# Side-chain replacements in a nanobody against a GNAT family acetyltransferase

The target is an acetyltransferase (GNAT) family protein from Rhizobiaceae.

Target sequence: MNVSSRGVREMSHERLLAMTQVDHRATEHFLAFADDGKAIVATAMVACDPSMTKAEVAISVRAEDKHKGIAWEMLRHAARYAQSRGVETLESLESRENHEAIELEREQGFVAIPYPDDATLVLIRKDLRSA

Starting nanobody, numbered sequentially along the chain rather than by an antibody scheme: DVQLVESGGGLVQPGGSLRLSCAYSGSSGRLLSMDWYRQAPGKERELVAGIFVTLRGFADSTNYADSVKGRFTISRDSAKNTVYLQMNSLKPEDTAVYYCNADFLADFIADEYWGQGTQVTVSS

Backbone model:
Amino acid sequence: MNVSSRGVREMSHERLLAMTQVDHRATEHFLAFADDGKAIVATAMVACDPSMTKAEVAISVRAEDKHKGIAWEMLRHAARYAQSRGVETLESLESRENHEAIELEREQGFVAIPYPDDATLVLIRKDLRSA
Amino acid sequence: DVQLVESGGGLVQPGGSLRLSCAYSGSSGRLLSMDWYRQAPGKERELVAGIFVTLRGFADSTNYADSVKGRFTISRDSAKNTVYLQMNSLKPEDTAVYYCNADFLADFIADEYWGQGTQVTVSS
């Protein structure tokens, strides 16, 4: 059986429904579409803790659309959304080898912190209160 | 490289239960999501259940196809790098090859992987 590797995978109808049927109080998914309005070029998940004070962000971009500023815009949008919900701290978890992601996050004011449970990972954190 | 290995399939009578496991290994990224799909002979592969994985686990979200809601439960054990599908009250209509499907995220790229599949047969 195949193990396949791709950027953002093609989004089936059932998968798209699953992403839109999450508990929107705690978790939100944002989708960016190509100019034809049909192909999904990027997604962002913002998942909040129960107190709504911390949230996690995860962003994926279709490989052929990487390096077009899409990840930067998705991260900026996710941060604004989290701030509008009263989130105080926005985080992402990155492998230390994810140099592009870490650099982009630092350009948006995130700070890299060692992740105590796994030295190969870094926690990237931004204080949204001081914006 | 990433490997996904399903186990737990088999032959069971209607009304019985099985627990499928999907063990994953070999990724340099983080697990973003895991889904279970199934495919019966002559039918298209369909999504059965999925889980979106979060750093702290408390915000994990799950989803189910209507045909299995209330009977199937997806869960995970991060310490064992395994996602489970508990299947209760099995019906002949649940007979299919079940596949796990995962996205691992690294440097803004989500890479999709599929397991080999495990056969579930519900029959008297």

All structures and effects described here are computed predictions, evaluated where the two proteins meet, and none has been measured.

## CDR3 and the edges of the binding surface

Each mutant is compared with the template, the best design so far, which is initially the starting nanobody. The first carries Leu105Pro in CDR3, where leucine rests against Ile59 and Ser60 of a target strand. It comes out far behind in the prediction and cannot be placed reliably on the target. Proline has less reach and restricts the backbone, either of which could upset the fit of the loop.

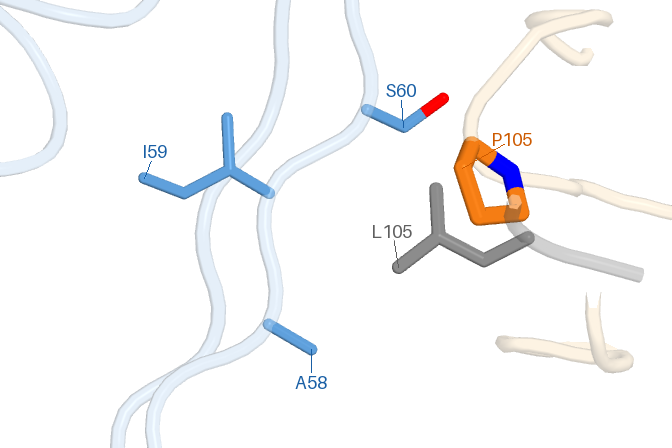
Leu105Pro beside target Ala58, Ile59 and Ser60, with the old side chain in gray, the new one in orange and target residues in blue. These views use one predicted model apiece and draw its polar contacts as dashes; the description keeps to bonds found in a majority of the models.

Ala106Tyr alters the next residue, an alanine that only grazes the target's loop residue Asn98. The modelled interface deteriorates sharply, and no dependable binding mode emerges. Light contact need not mean spare room, and the ring may be too bulky for this part of CDR3.

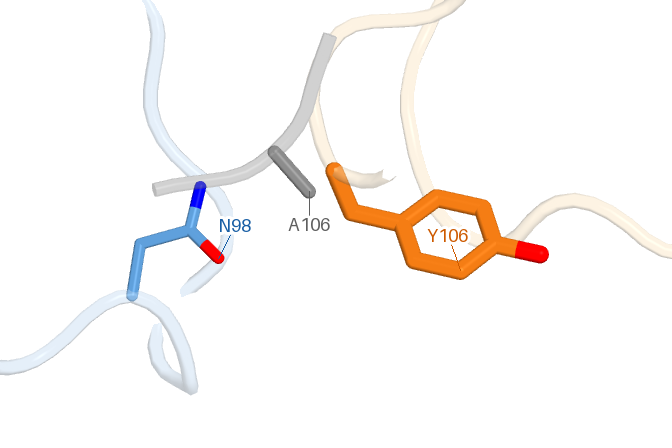
Ala106Tyr, overlaid on the template's pose, with target Asn98.

Phe108Leu changes a CDR3 residue that lies among the target's strand residue Ile59 and helical Ala71, Ala101 and Leu104, while its backbone hydrogen-bonds to that of Val61. The predicted effect is strongly negative, with no trustworthy placement of the nanobody. Leucine is still hydrophobic, which suggests that this pocket also needs the size or flat shape of an aromatic ring.

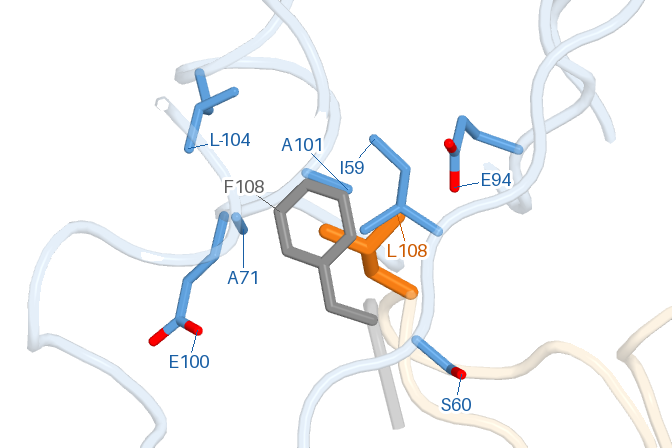
Phe108Leu, overlaid on the template's pose, among target residues including Ile59, Ala71, Ala101 and Leu104.

In CDR1, Ser33Gly removes a hydroxyl group from a residue hydrogen-bonded to Arg15 on a target helix. The mutant comes out about level with the template, which is kept. The pose shifts, glycine only brushes target Arg6, and the nanobody's Phe52 loses contact with target Met19. The serine's bond appears dispensable, perhaps because the nanobody's Asp35 and Asp103 also engage Arg15 in the template.

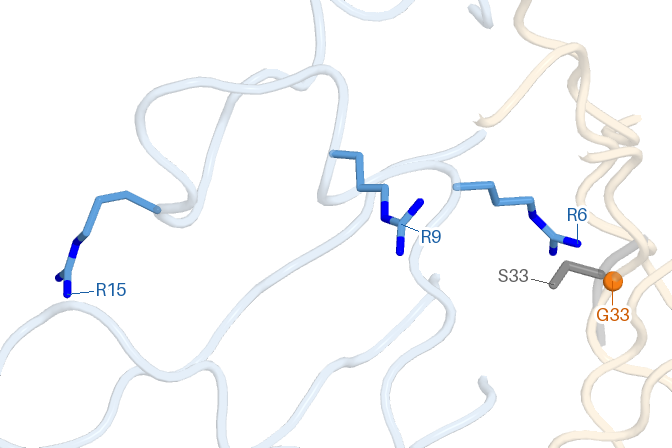
Ser33Gly with target Arg6, Arg9 and Arg15.

Tyr113Ala truncates a CDR3 tyrosine that has only marginal contact with Ser4, near the target's amino terminus. The predicted effect is negligible, and the template stands. Alanine has no consistent partner on the target, so the ring probably contributes little to the interface.

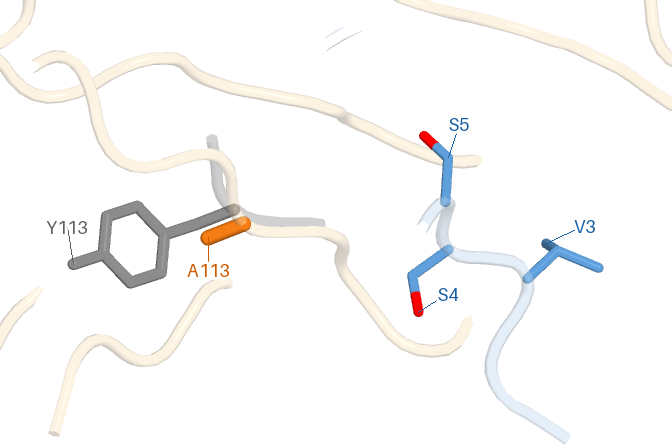
Tyr113Ala with target Val3, Ser4 and Ser5.

Ala106Asp puts a charge on the CDR3 position that skims target Asn98. This mutant falls far behind in the prediction, and its position on the target is unresolved. Tyrosine and aspartate differ greatly in chemistry, but both are larger than alanine, so limited space or a constrained loop shape is a plausible common cause.

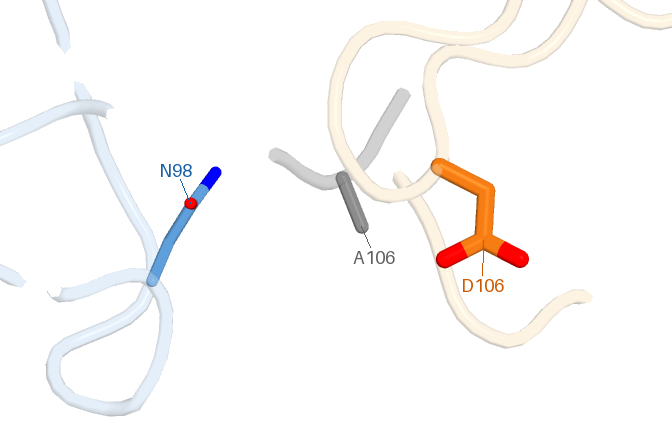
Ala106Asp with target Asn98.

Phe108Val places a short, branched side chain where phenylalanine meets the target's Ile59, Ala71, Ala101 and Leu104. The modelled interface deteriorates severely, leaving no credible docked arrangement. As with leucine, the likely problem is an underfilled pocket.

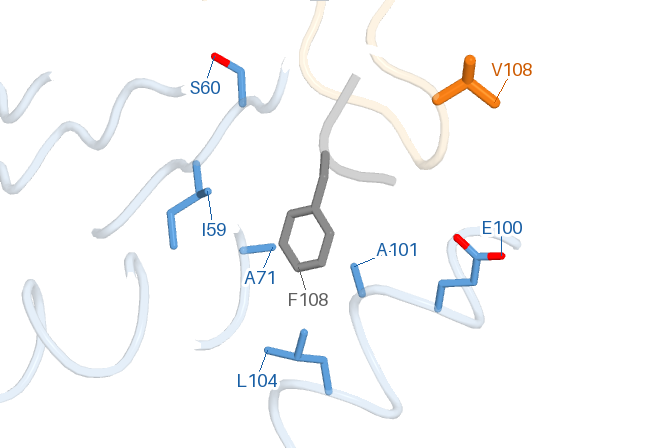
Phe108Val, overlaid on the template's pose, with target Ile59, Ala71, Ala101 and Leu104 among the residues drawn.

Ser33Gln offers a longer polar side chain in place of the CDR1 serine bonded to target Arg15. The modelled interface is essentially unchanged in quality, so serine stays. Glutamine finds no lasting contact. The backbone of the nanobody's Ala59 gains a hydrogen bond to target Thr27, while its Leu47 and Phe52 lose their packing against target Glu14 and Arg15, respectively. Position 33 thus seems tolerant of both shorter and longer residues.

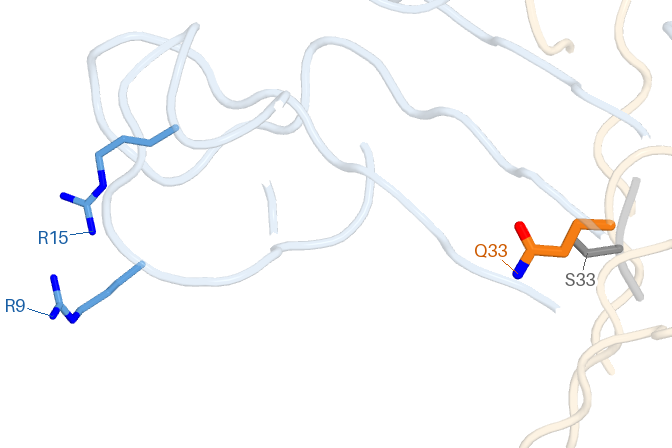
Ser33Gln with target Arg9 and Arg15.

Ala110His enlarges a CDR3 alanine that lightly touches the target's Arg6, Gly7 and Ser60. The predicted effect is heavily negative, and the complex has no well-defined arrangement. Alanine lies between the target's amino-terminal segment and a strand, where an imidazole ring may not fit.

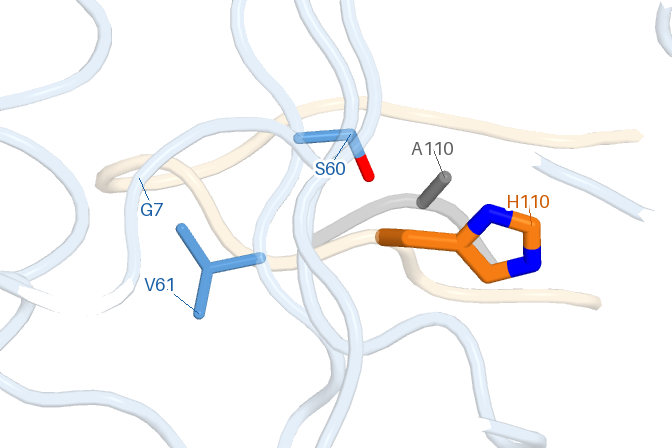
Ala110His with target Gly7, Ser60 and Val61.

## The target's strands and adjoining helices

Leu55Phe lies in CDR2, where leucine contacts the target's Glu56, Leu93 and Tyr115 and forms a backbone hydrogen bond to Glu56. The mutant comes out ahead in the prediction and becomes the template. Phenylalanine keeps the hydrogen bond and the contacts with Glu56 and Leu93, and exchanges Tyr115 for Ser92 and Leu123. The nanobody's Thr54 and Ala59 now rest against target Glu56 and Ala47, respectively, although its Arg30 loses a salt bridge to Glu56 and its Phe52 loses contact with target Arg15. The broad ring probably covers the face of these strands better than leucine does.

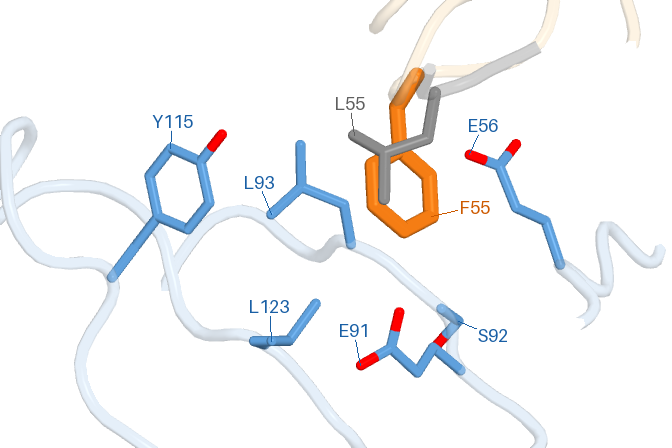
Leu55Phe with target Glu56, Glu91, Ser92, Leu93, Tyr115 and Leu123.

Arg56Lys retains the positive charge of the next CDR2 residue. The arginine forms a salt bridge with target Glu91, lies against target Glu56 and bonds to it through the backbone, and sits near the like charges of the target's Lys54 and Arg125. The modelled interface deteriorates, and arginine is retained. Lysine makes only faint contact with Glu56 and lacks the salt bridge. Charge alone seems insufficient, and the reach and multiple hydrogen-bond donors of arginine may be needed to engage Glu91.

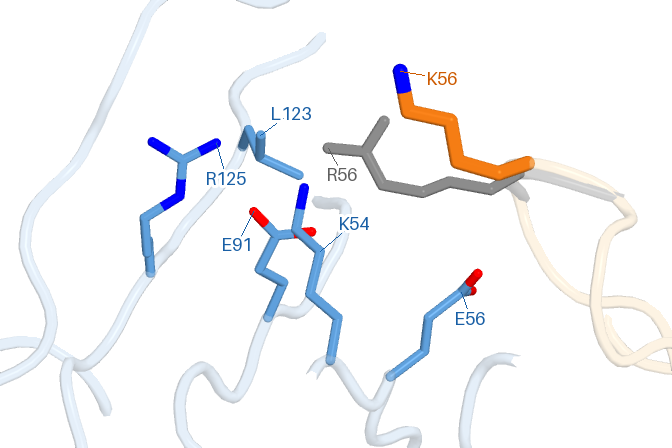
Arg56Lys with target Lys54, Glu56, Glu91, Leu123 and Arg125.

Ile109Asp introduces an acid into CDR3, where isoleucine leans on the target's Ala63 and Lys66. The mutant ends up far behind in the prediction, without a reliable placement. Although a nearby lysine might pair with an acid, isoleucine probably uses the lysine's hydrocarbon stem and the alanine as a nonpolar surface, which aspartate would match poorly.

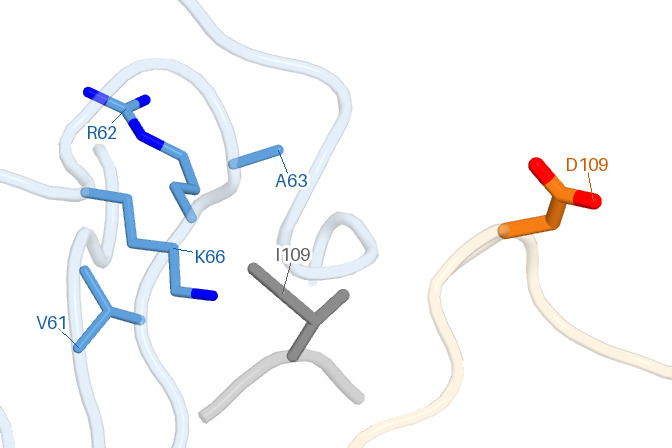
Ile109Asp, overlaid on the template's pose, with target Val61, Arg62, Ala63 and Lys66.

Thr54Gly removes the CDR2 side chain that rests against target Glu56. The predicted effect is strongly negative, and no convincing complex results. The loss of so small a contact does not readily explain this. Glycine may also loosen the backbone that presents the nanobody's Phe55 and Arg56.

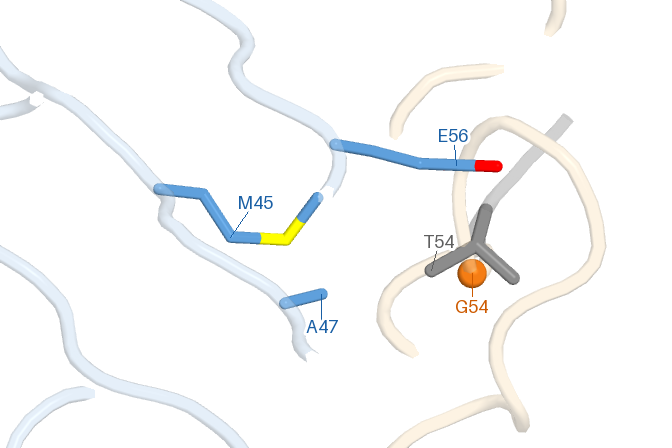
Thr54Gly, overlaid on the template's pose, with target Met45, Ala47 and Glu56.

Phe108Tyr adds a hydroxyl to the CDR3 ring that sits among the target's Ile59, Ala71, Ala101 and Leu104, with its backbone bonded to Val61. The modelled interface improves, and this mutant becomes the template, carrying Phe55 with it. Tyrosine preserves all of those contacts and adds a hydrogen bond to Glu105 on a target helix, while the nanobody's Phe52 regains contact with target Arg15. Together with the leucine and valine mutants, this suggests a pocket that needs an aromatic ring and offers a polar partner at its edge.

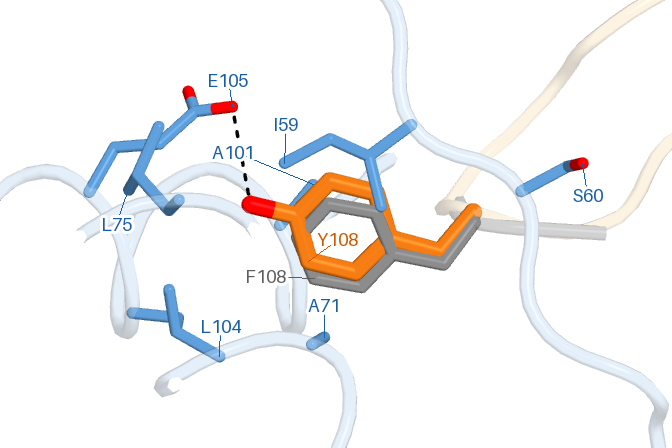
Phe108Tyr with target residues including Ile59, Ala71, Leu75, Ala101, Leu104 and Glu105.

## CDR1 and the charged contacts of CDR3

Arg30Ile substitutes a branched hydrophobic residue for a CDR1 arginine that, in the current template, only skirts the target's Val57, Ala58 and Leu93. The mutant comes out far behind in the prediction and has no settled position on the target. The arginine's slight contacts do not account for a loss of this size.

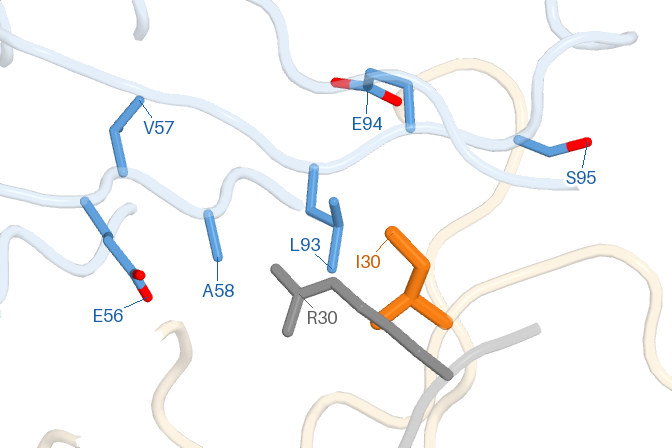
Arg30Ile with target residues including Glu56, Val57, Ala58 and Leu93.

Glu112Asp shortens a CDR3 acid that lies along the target's loop residue Arg9 and forms a salt bridge with it. The predicted effect is negative, so glutamate remains. Aspartate loses Arg9 and merely brushes target Asn2, and the nanobody's Asp103 also stops packing against Arg9. New contacts from its Phe58 to target Cys48 and Asp49, and from its Leu105 to target Ile59, do not compensate. Glutamate's extra methylene group is probably what brings the charge within reach of Arg9.

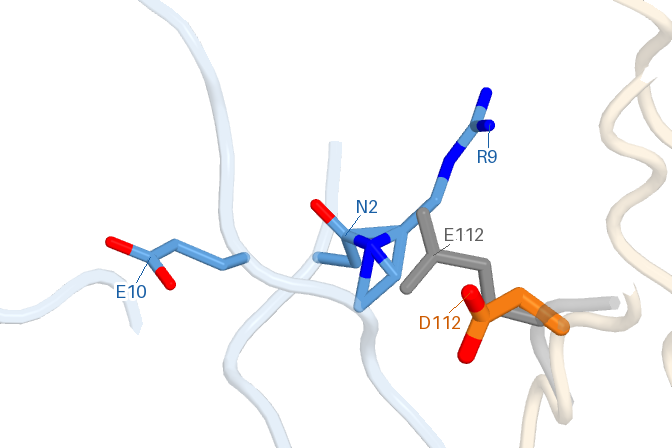
Glu112Asp with target Asn2, Arg9 and Glu10.

Arg30Leu places a differently branched hydrophobic residue at the CDR1 position that glances off target Val57, Ala58 and Leu93. The modelled interface deteriorates drastically, and the nanobody again cannot be positioned with confidence. Since isoleucine behaves alike, branching is unlikely to be the cause. Arginine may support the loop's shape or complement nearby target acids, although the contacts establish neither.

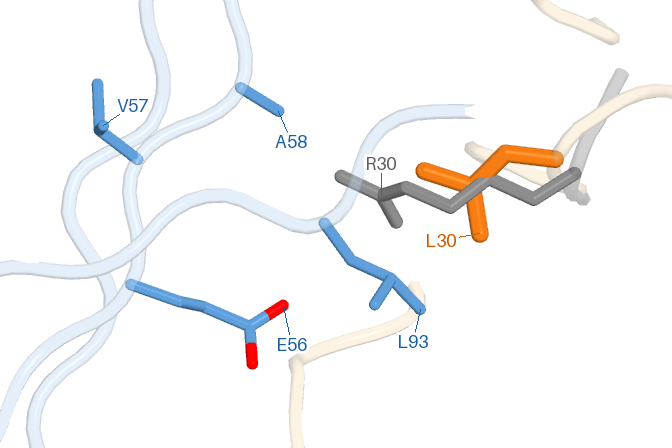
Arg30Leu, overlaid on the template's pose, with target Glu56, Val57, Ala58 and Leu93.

Asp107Arg reverses a charge in CDR3. The aspartate contacts the target's Asn98 and Glu100, despite sharing the latter's charge, and hydrogen-bonds to the backbone of Glu100 and Ala101, while its own backbone bonds to target Lys66. The mutant finishes far behind in the prediction. Arginine keeps only the contact with Asn98, and added packing by the nanobody's Arg30, Phe52 and Phe58, against target Leu93, Ala18 and Asp49 respectively, does not make up the difference. Aspartate probably caps the start of a target helix by accepting hydrogen bonds from exposed backbone NH groups. Arginine's side chain cannot do this, and relieving the repulsion from Glu100 appears to matter less.

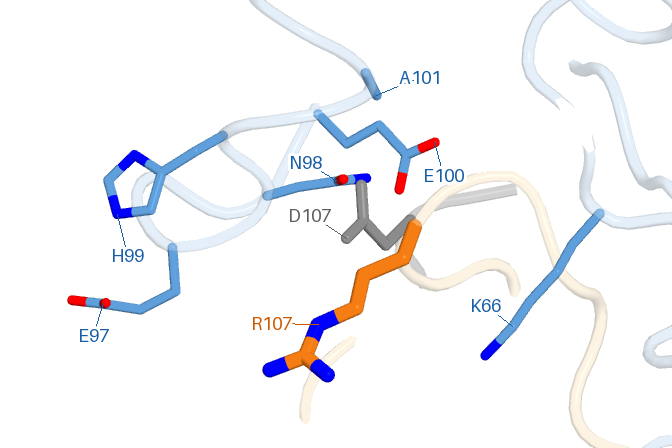
Asp107Arg with target Lys66, Glu97, Asn98, His99, Glu100 and Ala101.

## The complete interface

The best design carries Leu55Phe and Phe108Tyr. It comes out far ahead of the starting nanobody in the prediction, and its modelled interface is of moderate confidence.

Final nanobody sequence: DVQLVESGGGLVQPGGSLRLSCAYSGSSGRLLSMDWYRQAPGKERELVAGIFVTFRGFADSTNYADSVKGRFTISRDSAKNTVYLQMNSLKPEDTAVYYCNADFLADYIADEYWGQGTQVTVSS

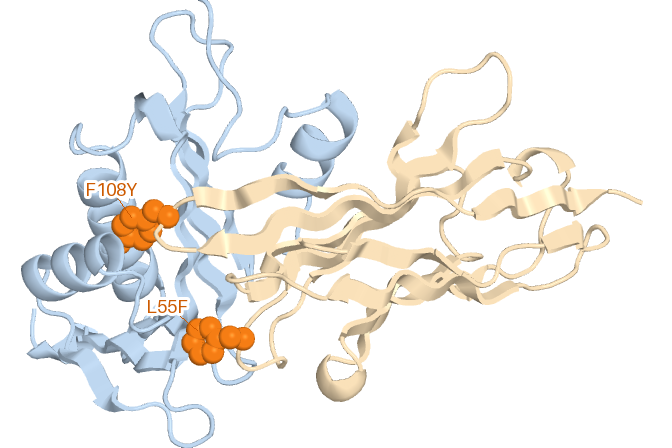
The whole final complex, with the target in pale blue, the nanobody in pale orange and the side chains changed by Leu55Phe and Phe108Tyr as orange spheres.

The predictions favor a binder with aromatic residues at two sites. Tyrosine at position 108 occupies the pocket formed by target Ile59, Ala71, Ala101 and Leu104 and bonds to Glu105, while phenylalanine at 55 covers the strands around target Leu93 and Leu123. Nonpolar Leu105 and Ile109 support the CDR3 contact, and Thr54 is preferred to glycine in CDR2.

Among the charged residues, the models favor particular shapes: Asp107 for the helix backbone at target Glu100 and Ala101, Arg56 for target Glu91, and Glu112 for target Arg9. The nanobody's Asp35 and Asp103 also pair with target Arg9 and Arg15, although neither is tested by replacement. Positions 33 and 113 tolerate the changes tried.

The predictions argue against smaller aliphatic residues at 108, proline at 105, an acid at 109, a charge reversal at 107, and exchanges of like charge at 56 and 112. They also favor keeping Ala106 and Ala110 small and keeping Arg30 in preference to a hydrophobic residue, even though all three prove sensitive at positions where the template makes only slight contact.